# Editing a nanobody against arsenate reductase

This site on a bacterial arsenate reductase (glutaredoxin) mixes oily side chains with charged ones. A binder must cover the former while giving partners to any polar groups it buries.

Target: MNTEFTLWHNPRCTKSRETLQILKDNNKNPIIREYLKDKPSESEIFNILELLKIDTNNKNEVLTIVRQKEKFWNSENIILSELSAKEIIEKLGEFPKGIQRPICIKNNTIAVIGRPPENILPLL

Starting nanobody: QVQLVESGGGLVQPGGRLRLSCAASGFTGEIGFVQWYRQSPGTERELVAAIIFQNNATDYGDSVKGRFTISRDNAKTTVYLEMNSLKPEDTATYYCSAYEGKKQYWGRGTQVTVSS

A model of the two together, with the target as the first chain:
């Protein structure tokens, strides 16, 4: 059985690089999804939320994949506390740098945020 | 002092069921995930099941899929392994393991014996 991994990766992020290294050290060749270069569609974001077991109607759960302290939220005059869960998902599509990384996806059936990177070990 | 204590093992007839517990104590940081392993004499430890505390995602070894279920009690950091439709091949010492960051901890194990 071939196991397929996809990693939502930011090469500038230490946790993302460490998670990639864990995959490589375990002889996995993940598909690298550079979500900052090729923006995910809203459909792709919904899929990743479902794989992470996030209730897309629950704002507090959706916020767990949002990098809330990014400066661009303020520069763009986006006040996350005033947005609905659906509106936050739309903003993640518009501003993908607001998405928490890395995200490790196994066989498009299960996903885990690699924070700490060792959280992906059970998937291997 | 970090401790993982397994319990619930015993002797059961084929087709029977058992519930193992792994009680975690003494952790100062957050547990990232817990795994159940098993080992028979003369063999290497085999991964049985895992639960990731981030989102309660679970995964299973091929030999136990559909028969075993891993779960946790969020309030007490106790992890369970529900074992159904037990076979003689499931006879082993069962160990829980927990990761806290990069550190891996092991329990001393509990014996499961499936025999007529």
């Amino acid at each position: 059985m071939n196991t397929e991994f996809t990693l939502w990766h930011n090469p500038r992020c230490t946790k993302s690089r460490e998670t990639l290294q864990i995959l490589k050290d375990n002889n996995k060749n993940p598909i690298i999804r550079e979500y900052l270069k090729d923006k995910p569609s809203e459909s792709e974001i919904f899929n990743i939320l479902e794989l992470l077991k996030i209730d897309t109607n629950n704002k507090n759960e959706v916020l767990t994949i949002v990098r809330q302290k990014e400066k661009f939220w303020n520069s763009e005059n986006i006040i996350l506390s005033e947005l609905s869960a659906k509106e936050i998902i739309e903003k993640l599509g518009e501003f993908p740098k607001g998405i928490q990384r890395p995200i490790c996806i196994k066989n498009n059936t299960i996903a885990v945020i690699g924070r700490p990177p060792e959280n992906i070990l059970p998937l291997l | 002092q970090v401790q993982l204590v397994e319990s619930g093992g015993g002797l059961v007839q084929p087709g029977g069921r058992l519930r193992l517990s792994c009680a975690a104590s003494g952790f100062t940081g957050e547990i990232g995930f817990v795994q159940w392993y098993r080992q028979s004499p003369g063999t290497e430890r085999e991964l049985v099941a895992a639960i990731i505390f981030q989102n309660n995602a679970t995964d299973y070894g091929d030999s136990v899929k559909g028969r075993f279920t891993i779960s946790r009690d969020n309030a007490k950091t106790t992890v369970y392994l529900e074992m159904n439709s037990l076979k003689p091949e499931d006879t082993a010492t069962y160990y829980c393991s927990a990761y806290e960051g990069k550190k891996q901890y092991w329990g001393r194990g509990t014996q499961v014996t499936v025999s007529s």

All structures and binding effects described here are computed predictions, not measurements. Numbering is sequential along each chain, not an antibody scheme.

Initially, the nanobody's CDR2 loop meets the target's Leu52, Lys106, strand residues Ile110 to Ile113, Pro122 and Leu123. CDR1 and CDR3 meet the target helix around Leu121. Each variant edits the best design so far and is compared with it.

## 1. Binder positions 55 and 99

Problem: Is the nanobody predicted to attach better after p.Asn55Arg + p.Tyr99Trp?

Solution: No, far less well, with no reliable placement on the target. In CDR2, Asn55 hydrogen-bonds to the target backbone at Leu52 and Ala111, while CDR3's Tyr99 rests against target Leu121. Either bulkier replacement may fail to fit.

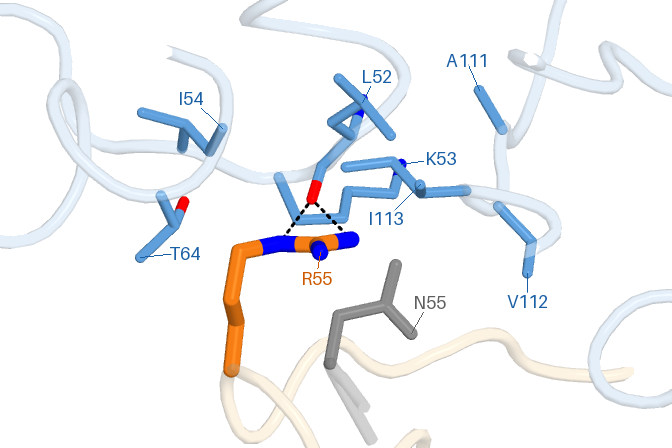
The p.Asn55Arg edit near target Leu52 and Ala111, with the old side chain gray, the new one orange and target residues blue. The close-ups each come from a single predicted structure, whose polar contacts are dashed; the description keeps to bonds found in a majority of the models.

## 2. Binder positions 99 and 101

Problem: Is the p.Tyr99Met + p.Gly101His variant predicted to bind worse?

Solution: No, better, and both CDR3 edits are kept. Met99 only brushes target Leu121, where tyrosine packed, and His101 grazes target Glu118 as glycine did. These contacts do not explain the gain.

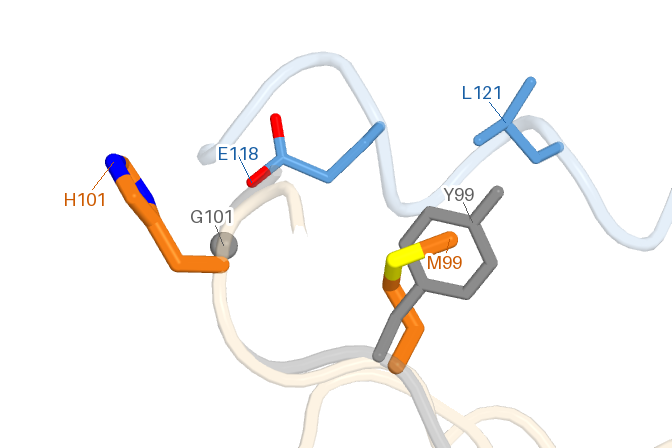
Edits p.Tyr99Met + p.Gly101His near target Glu118 and Leu121.

## 3. Binder positions 28 and 59

Problem: Is p.Thr28Lys + p.Asp59Gln expected to enhance or reduce affinity?

Solution: It is expected to enhance it, and both edits carry forward. CDR1 position 28 has no lasting target contact either way. In CDR2, Asp59's salt bridge to target Lys106 becomes a hydrogen bond, and Gln59 also lies against target Leu123. A longer, neutral amide may suit this boundary between charged and oily surface.

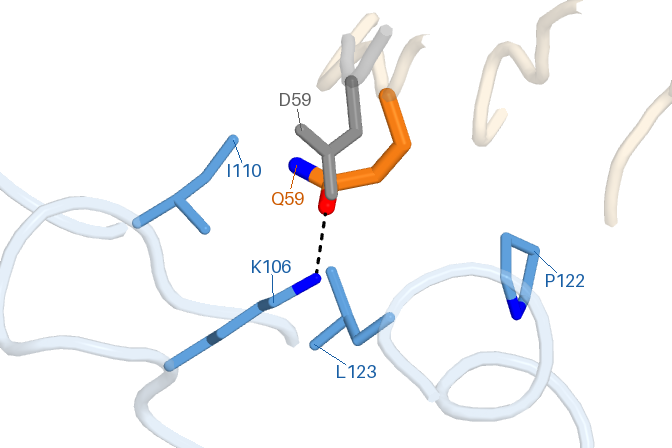
The p.Asp59Gln edit near target Lys106 and Leu123.

## 4. Binder positions 33 and 52

Problem: Does p.Phe33Trp + p.Ile52Asn strengthen or weaken the modelled complex?

Solution: It weakens it greatly, leaving no dependable binding arrangement. CDR1's Phe33 covers target Leu121 and Pro122, and CDR2's Ile52 covers target Val112, Pro122 and Leu123. Tryptophan may crowd this oily patch, or asparagine may match it poorly.

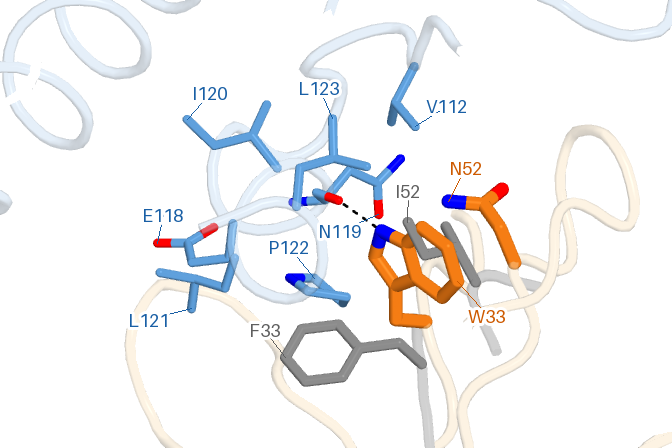
Edits p.Phe33Trp + p.Ile52Asn near target Val112, Leu121, Pro122 and Leu123.

## 5. Binder positions 55 and 56

Problem: Should p.Asn55Asp + p.Asn56Asp improve predicted attachment?

Solution: No, it is far poorer, and the binder's position becomes uncertain. Both CDR2 asparagines lie by target Lys53, so acids might seem attractive. But aspartate lacks the amide hydrogens with which Asn55 can bond to backbone carbonyls, a plausible cause.

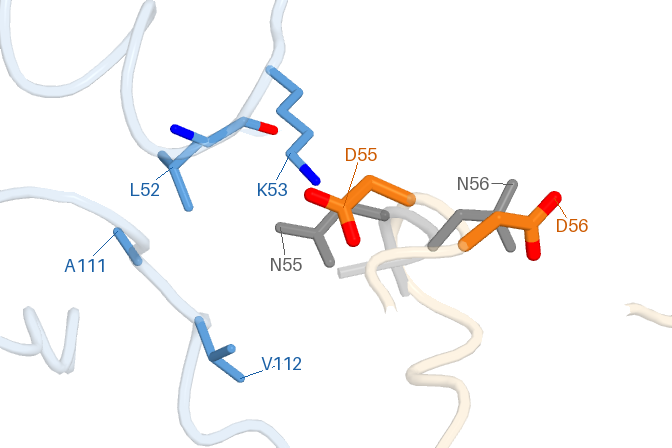
Edits p.Asn55Asp + p.Asn56Asp near target Leu52, Lys53 and Ala111.

## 6. Binder positions 32 and 33

Problem: Is the p.Gly32Glu + p.Phe33Tyr variant a worse binder in the model?

Solution: Yes, worse. In CDR1, Tyr33 preserves phenylalanine's contacts. Gly32 only skims target Asn119, whereas Glu32 reaches target Pro116 but approaches target Glu118. Repulsion between these acids may contribute, though the added hydroxyl cannot be excluded.

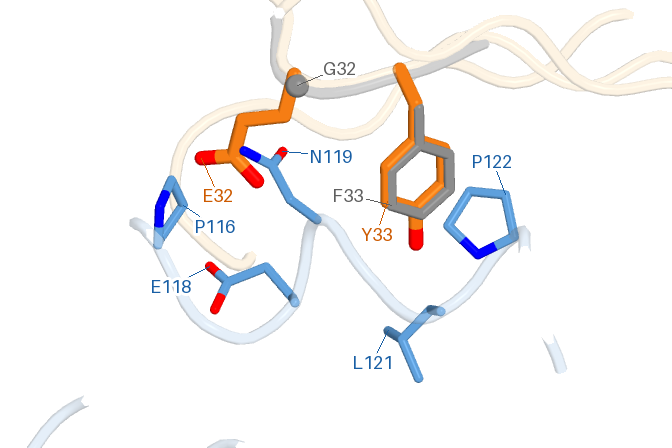
Edits p.Gly32Glu + p.Phe33Tyr near target Pro116, Glu118 and Leu121.

## 7. Binder positions 52 and 59

Problem: Is p.Ile52Leu + p.Gln59Leu expected to raise or lower affinity?

Solution: It is expected to lower it. The binder's Leu52 loses target Leu123, and its Ala50 loses target Pro122. Leu59 meets target Ile110, Pro122 and Leu123 but cannot hydrogen-bond to Lys106. The new oily contacts apparently do not repay these losses.

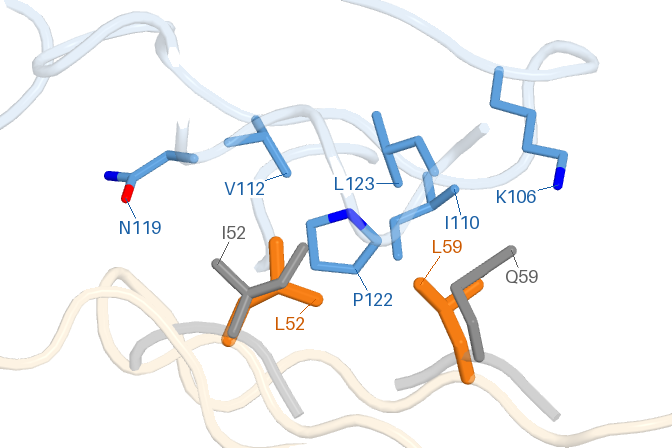
Edits p.Ile52Leu + p.Gln59Leu near target Lys106, Val112 and Leu123.

## 8. Binder positions 57 and 59

Problem: Does p.Ala57Met + p.Gln59Phe strengthen or weaken the predicted complex?

Solution: It weakens it greatly. In CDR2, Met57 adds target Lys53 to alanine's contact with Ile110, and Phe59 spreads over target Ile110, Pro122 and Leu123. Yet the hydrogen bonds to target Lys106 and Ala111 disappear, as does Ile52's contact with target Leu123. The bulk may displace the loop.

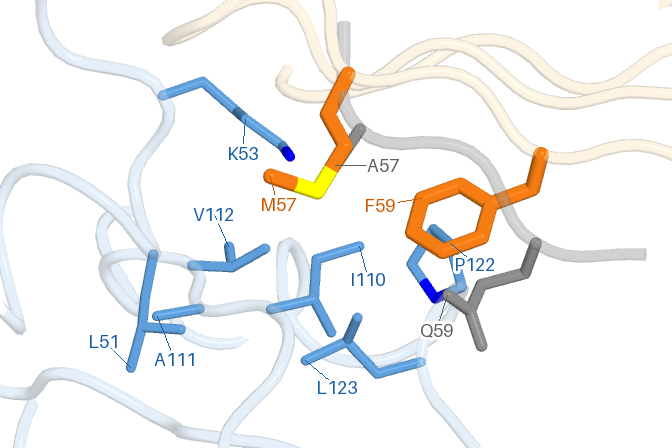
Edits p.Ala57Met + p.Gln59Phe near target Lys53, Ile110 and Leu123.

## 9. Binder positions 56 and 57

Problem: Does the modelled nanobody attach better after p.Asn56Pro + p.Ala57Gly?

Solution: No, much less well. Asn56's light touch on target Lys53 and Ala57's contact with target Ile110 vanish. So do the bonds to target Ala111 and Lys106, and Ile52's contact with target Leu123. Rigid proline beside flexible glycine may reshape CDR2.

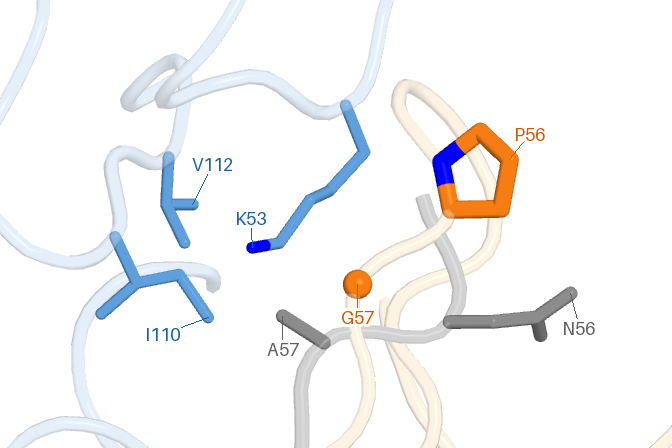
Edits p.Asn56Pro + p.Ala57Gly near target Lys53 and Ile110.

## 10. Binder positions 99 and 101

Problem: Is the p.Met99Arg + p.His101Glu variant computed to bind worse?

Solution: No, better, and both edits are retained. Arg99 brushes target Glu118 as well as Leu121, while Glu101 leaves target Glu118 to rest on Pro116. The binder's Lys102 turns its simple contact with target Glu118 into a salt bridge. Better charge pairing across CDR3 may explain the gain.

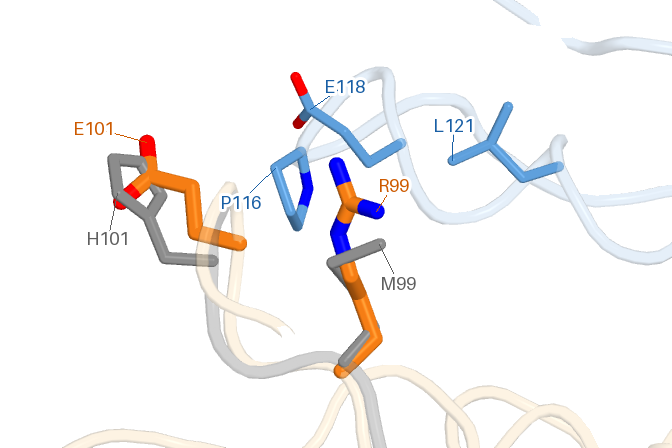
Edits p.Met99Arg + p.His101Glu near target Pro116, Glu118 and Leu121.

## 11. Binder positions 54 and 55

Problem: Is p.Gln54Ser + p.Asn55Ile expected to enhance or reduce affinity?

Solution: A large reduction is expected, with no trustworthy placement. In CDR2, Gln54 hydrogen-bonds to the target backbone at Ile113, and Asn55 at Leu52 and Ala111. Serine may be too short to substitute, and isoleucine's side chain cannot hydrogen-bond.

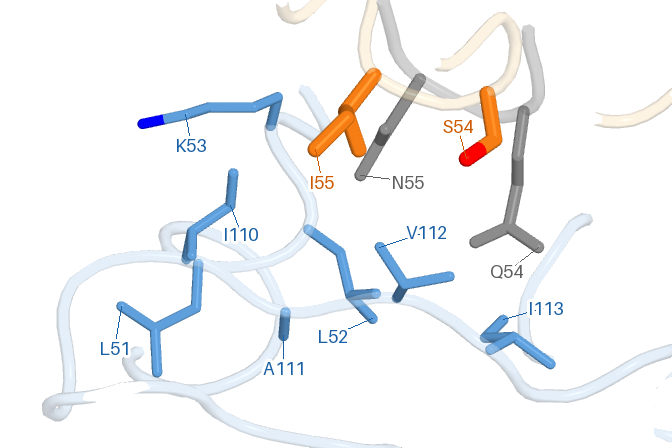
Edits p.Gln54Ser + p.Asn55Ile near target Leu52, Ala111 and Ile113.

## 12. Binder positions 52 and 56

Problem: Does p.Ile52Leu + p.Asn56Arg tighten or loosen the computed complex?

Solution: It loosens it greatly. The binder's Leu52 again misses target Leu123, and Gln59 loses its bond to target Lys106. Arg56 only grazes target Lys53, as asparagine did. Leucine's different branching may shift CDR2, though arginine could share the blame.

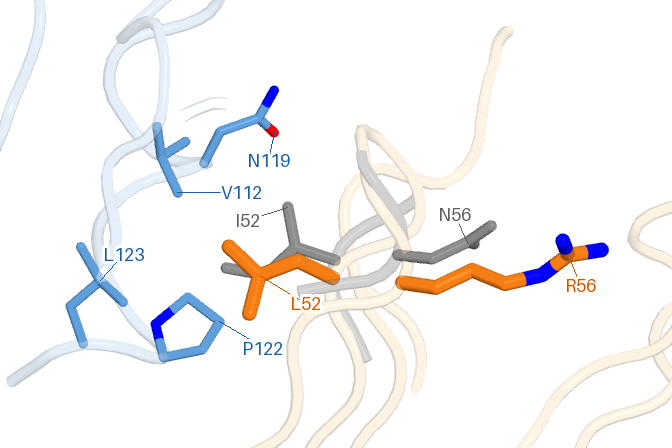
Edits p.Ile52Leu + p.Asn56Arg near target Val112, Pro122 and Leu123.

## 13. Binder positions 33 and 101

Problem: Is attachment predicted to improve after p.Phe33Met + p.Glu101Asp?

Solution: No, it is far worse, with no convincing arrangement. Flexible methionine may poorly replace the flat ring against target Leu121 and Pro122, and the shorter Asp101 may fall short of target Pro116.

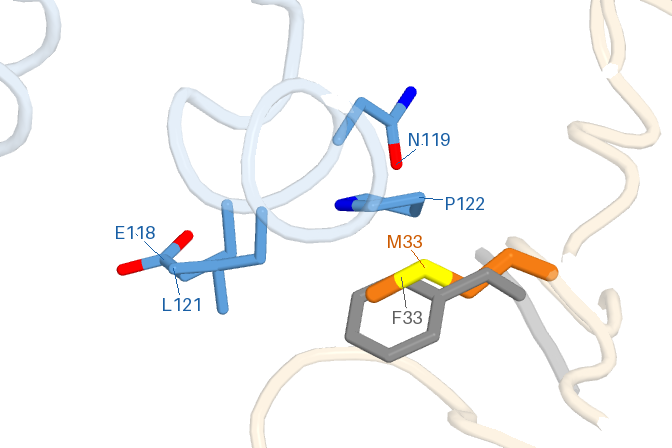
The p.Phe33Met edit near target Leu121 and Pro122.

## 14. Binder positions 99 and 101

Problem: Is the p.Arg99Tyr + p.Glu101Gly variant predicted to bind worse?

Solution: Yes, far worse. Restoring the starting CDR3 residues recovers packing on target Leu121, but sacrifices the Pro116 contact and Lys102's salt bridge to target Glu118. Binder Ile52 and Gln59 also leave target Leu123, suggesting effects beyond CDR3.

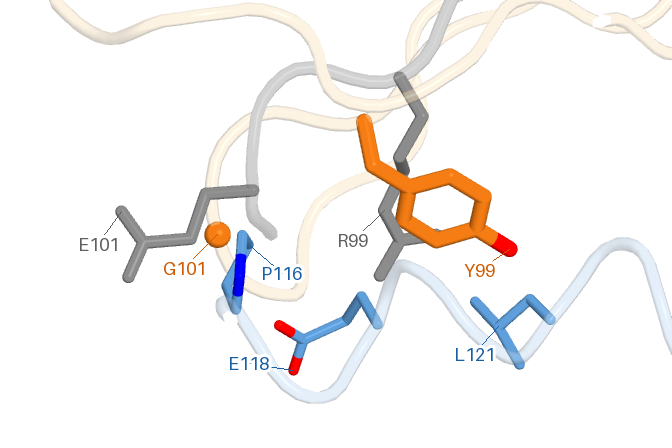
Edits p.Arg99Tyr + p.Glu101Gly near target Pro116, Glu118 and Leu121.

## 15. Binder positions 99 and 101

Problem: Is p.Arg99Met + p.Glu101Asp expected to help or harm affinity?

Solution: It is expected to harm it. Met99 sits more closely against target Glu118 and Leu121, but Asp101 loses target Pro116, and Lys102's salt bridge breaks. A negative charge at 101 seems insufficient by itself.

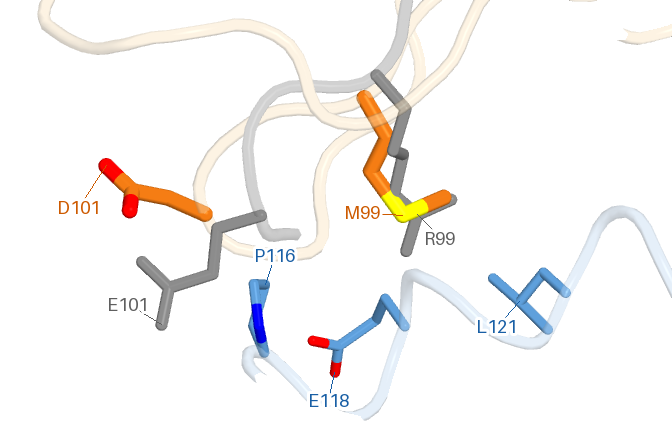
Edits p.Arg99Met + p.Glu101Asp near target Pro116, Glu118 and Leu121.

## 16. Binder positions 32 and 52

Problem: Does p.Gly32Asn + p.Ile52Phe strengthen or weaken the modelled complex?

Solution: It weakens it greatly. Asn32 reaches target Pro116, and Phe52 adds target Ile110 to isoleucine's contacts, while Asn55 leaves target Lys53. These changes hardly explain so large a drop. Crowding or lost glycine flexibility may contribute.

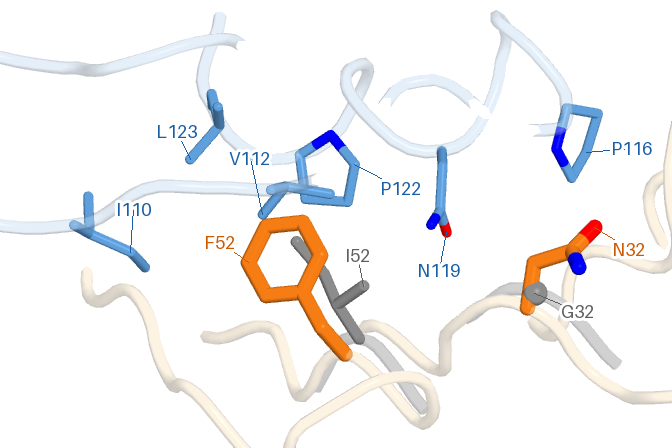
Edits p.Gly32Asn + p.Ile52Phe near target Ile110, Val112 and Pro116.

## What this target wants

The best design is variant 10, carrying p.Thr28Lys + p.Asp59Gln + p.Tyr99Arg + p.Gly101Glu. It is predicted to bind far better than the start, with a confidently modelled interface.

Final nanobody: QVQLVESGGGLVQPGGRLRLSCAASGFKGEIGFVQWYRQSPGTERELVAAIIFQNNATQYGDSVKGRFTISRDNAKTTVYLEMNSLKPEDTATYYCSAREEKKQYWGRGTQVTVSS

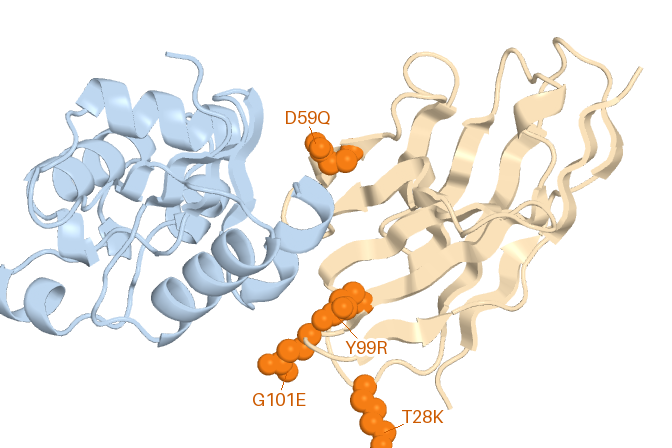
The final complex, with the target pale blue, the binder pale orange and side chains differing from the start as orange spheres.

Edits came in pairs, so individual preferences are inferences. The predictions favor binder Phe33 and branched Ile52 over the target's oily Val112, Leu121, Pro122 and Leu123, with small Ala50 and Ala57 alongside. They favor amides at binder positions 54 and 55 to bond with the target backbone, and Gln59 spanning target Lys106 and Leu123. In CDR3, they favor Arg99 with Glu101, the latter against target Pro116, while Lys102 pairs with target Glu118.

They disfavor added bulk in CDR2, remodelling its turn, replacing Gly32 or Phe33, and trading hydrogen bonds or the Glu118 salt bridge for extra oily contact.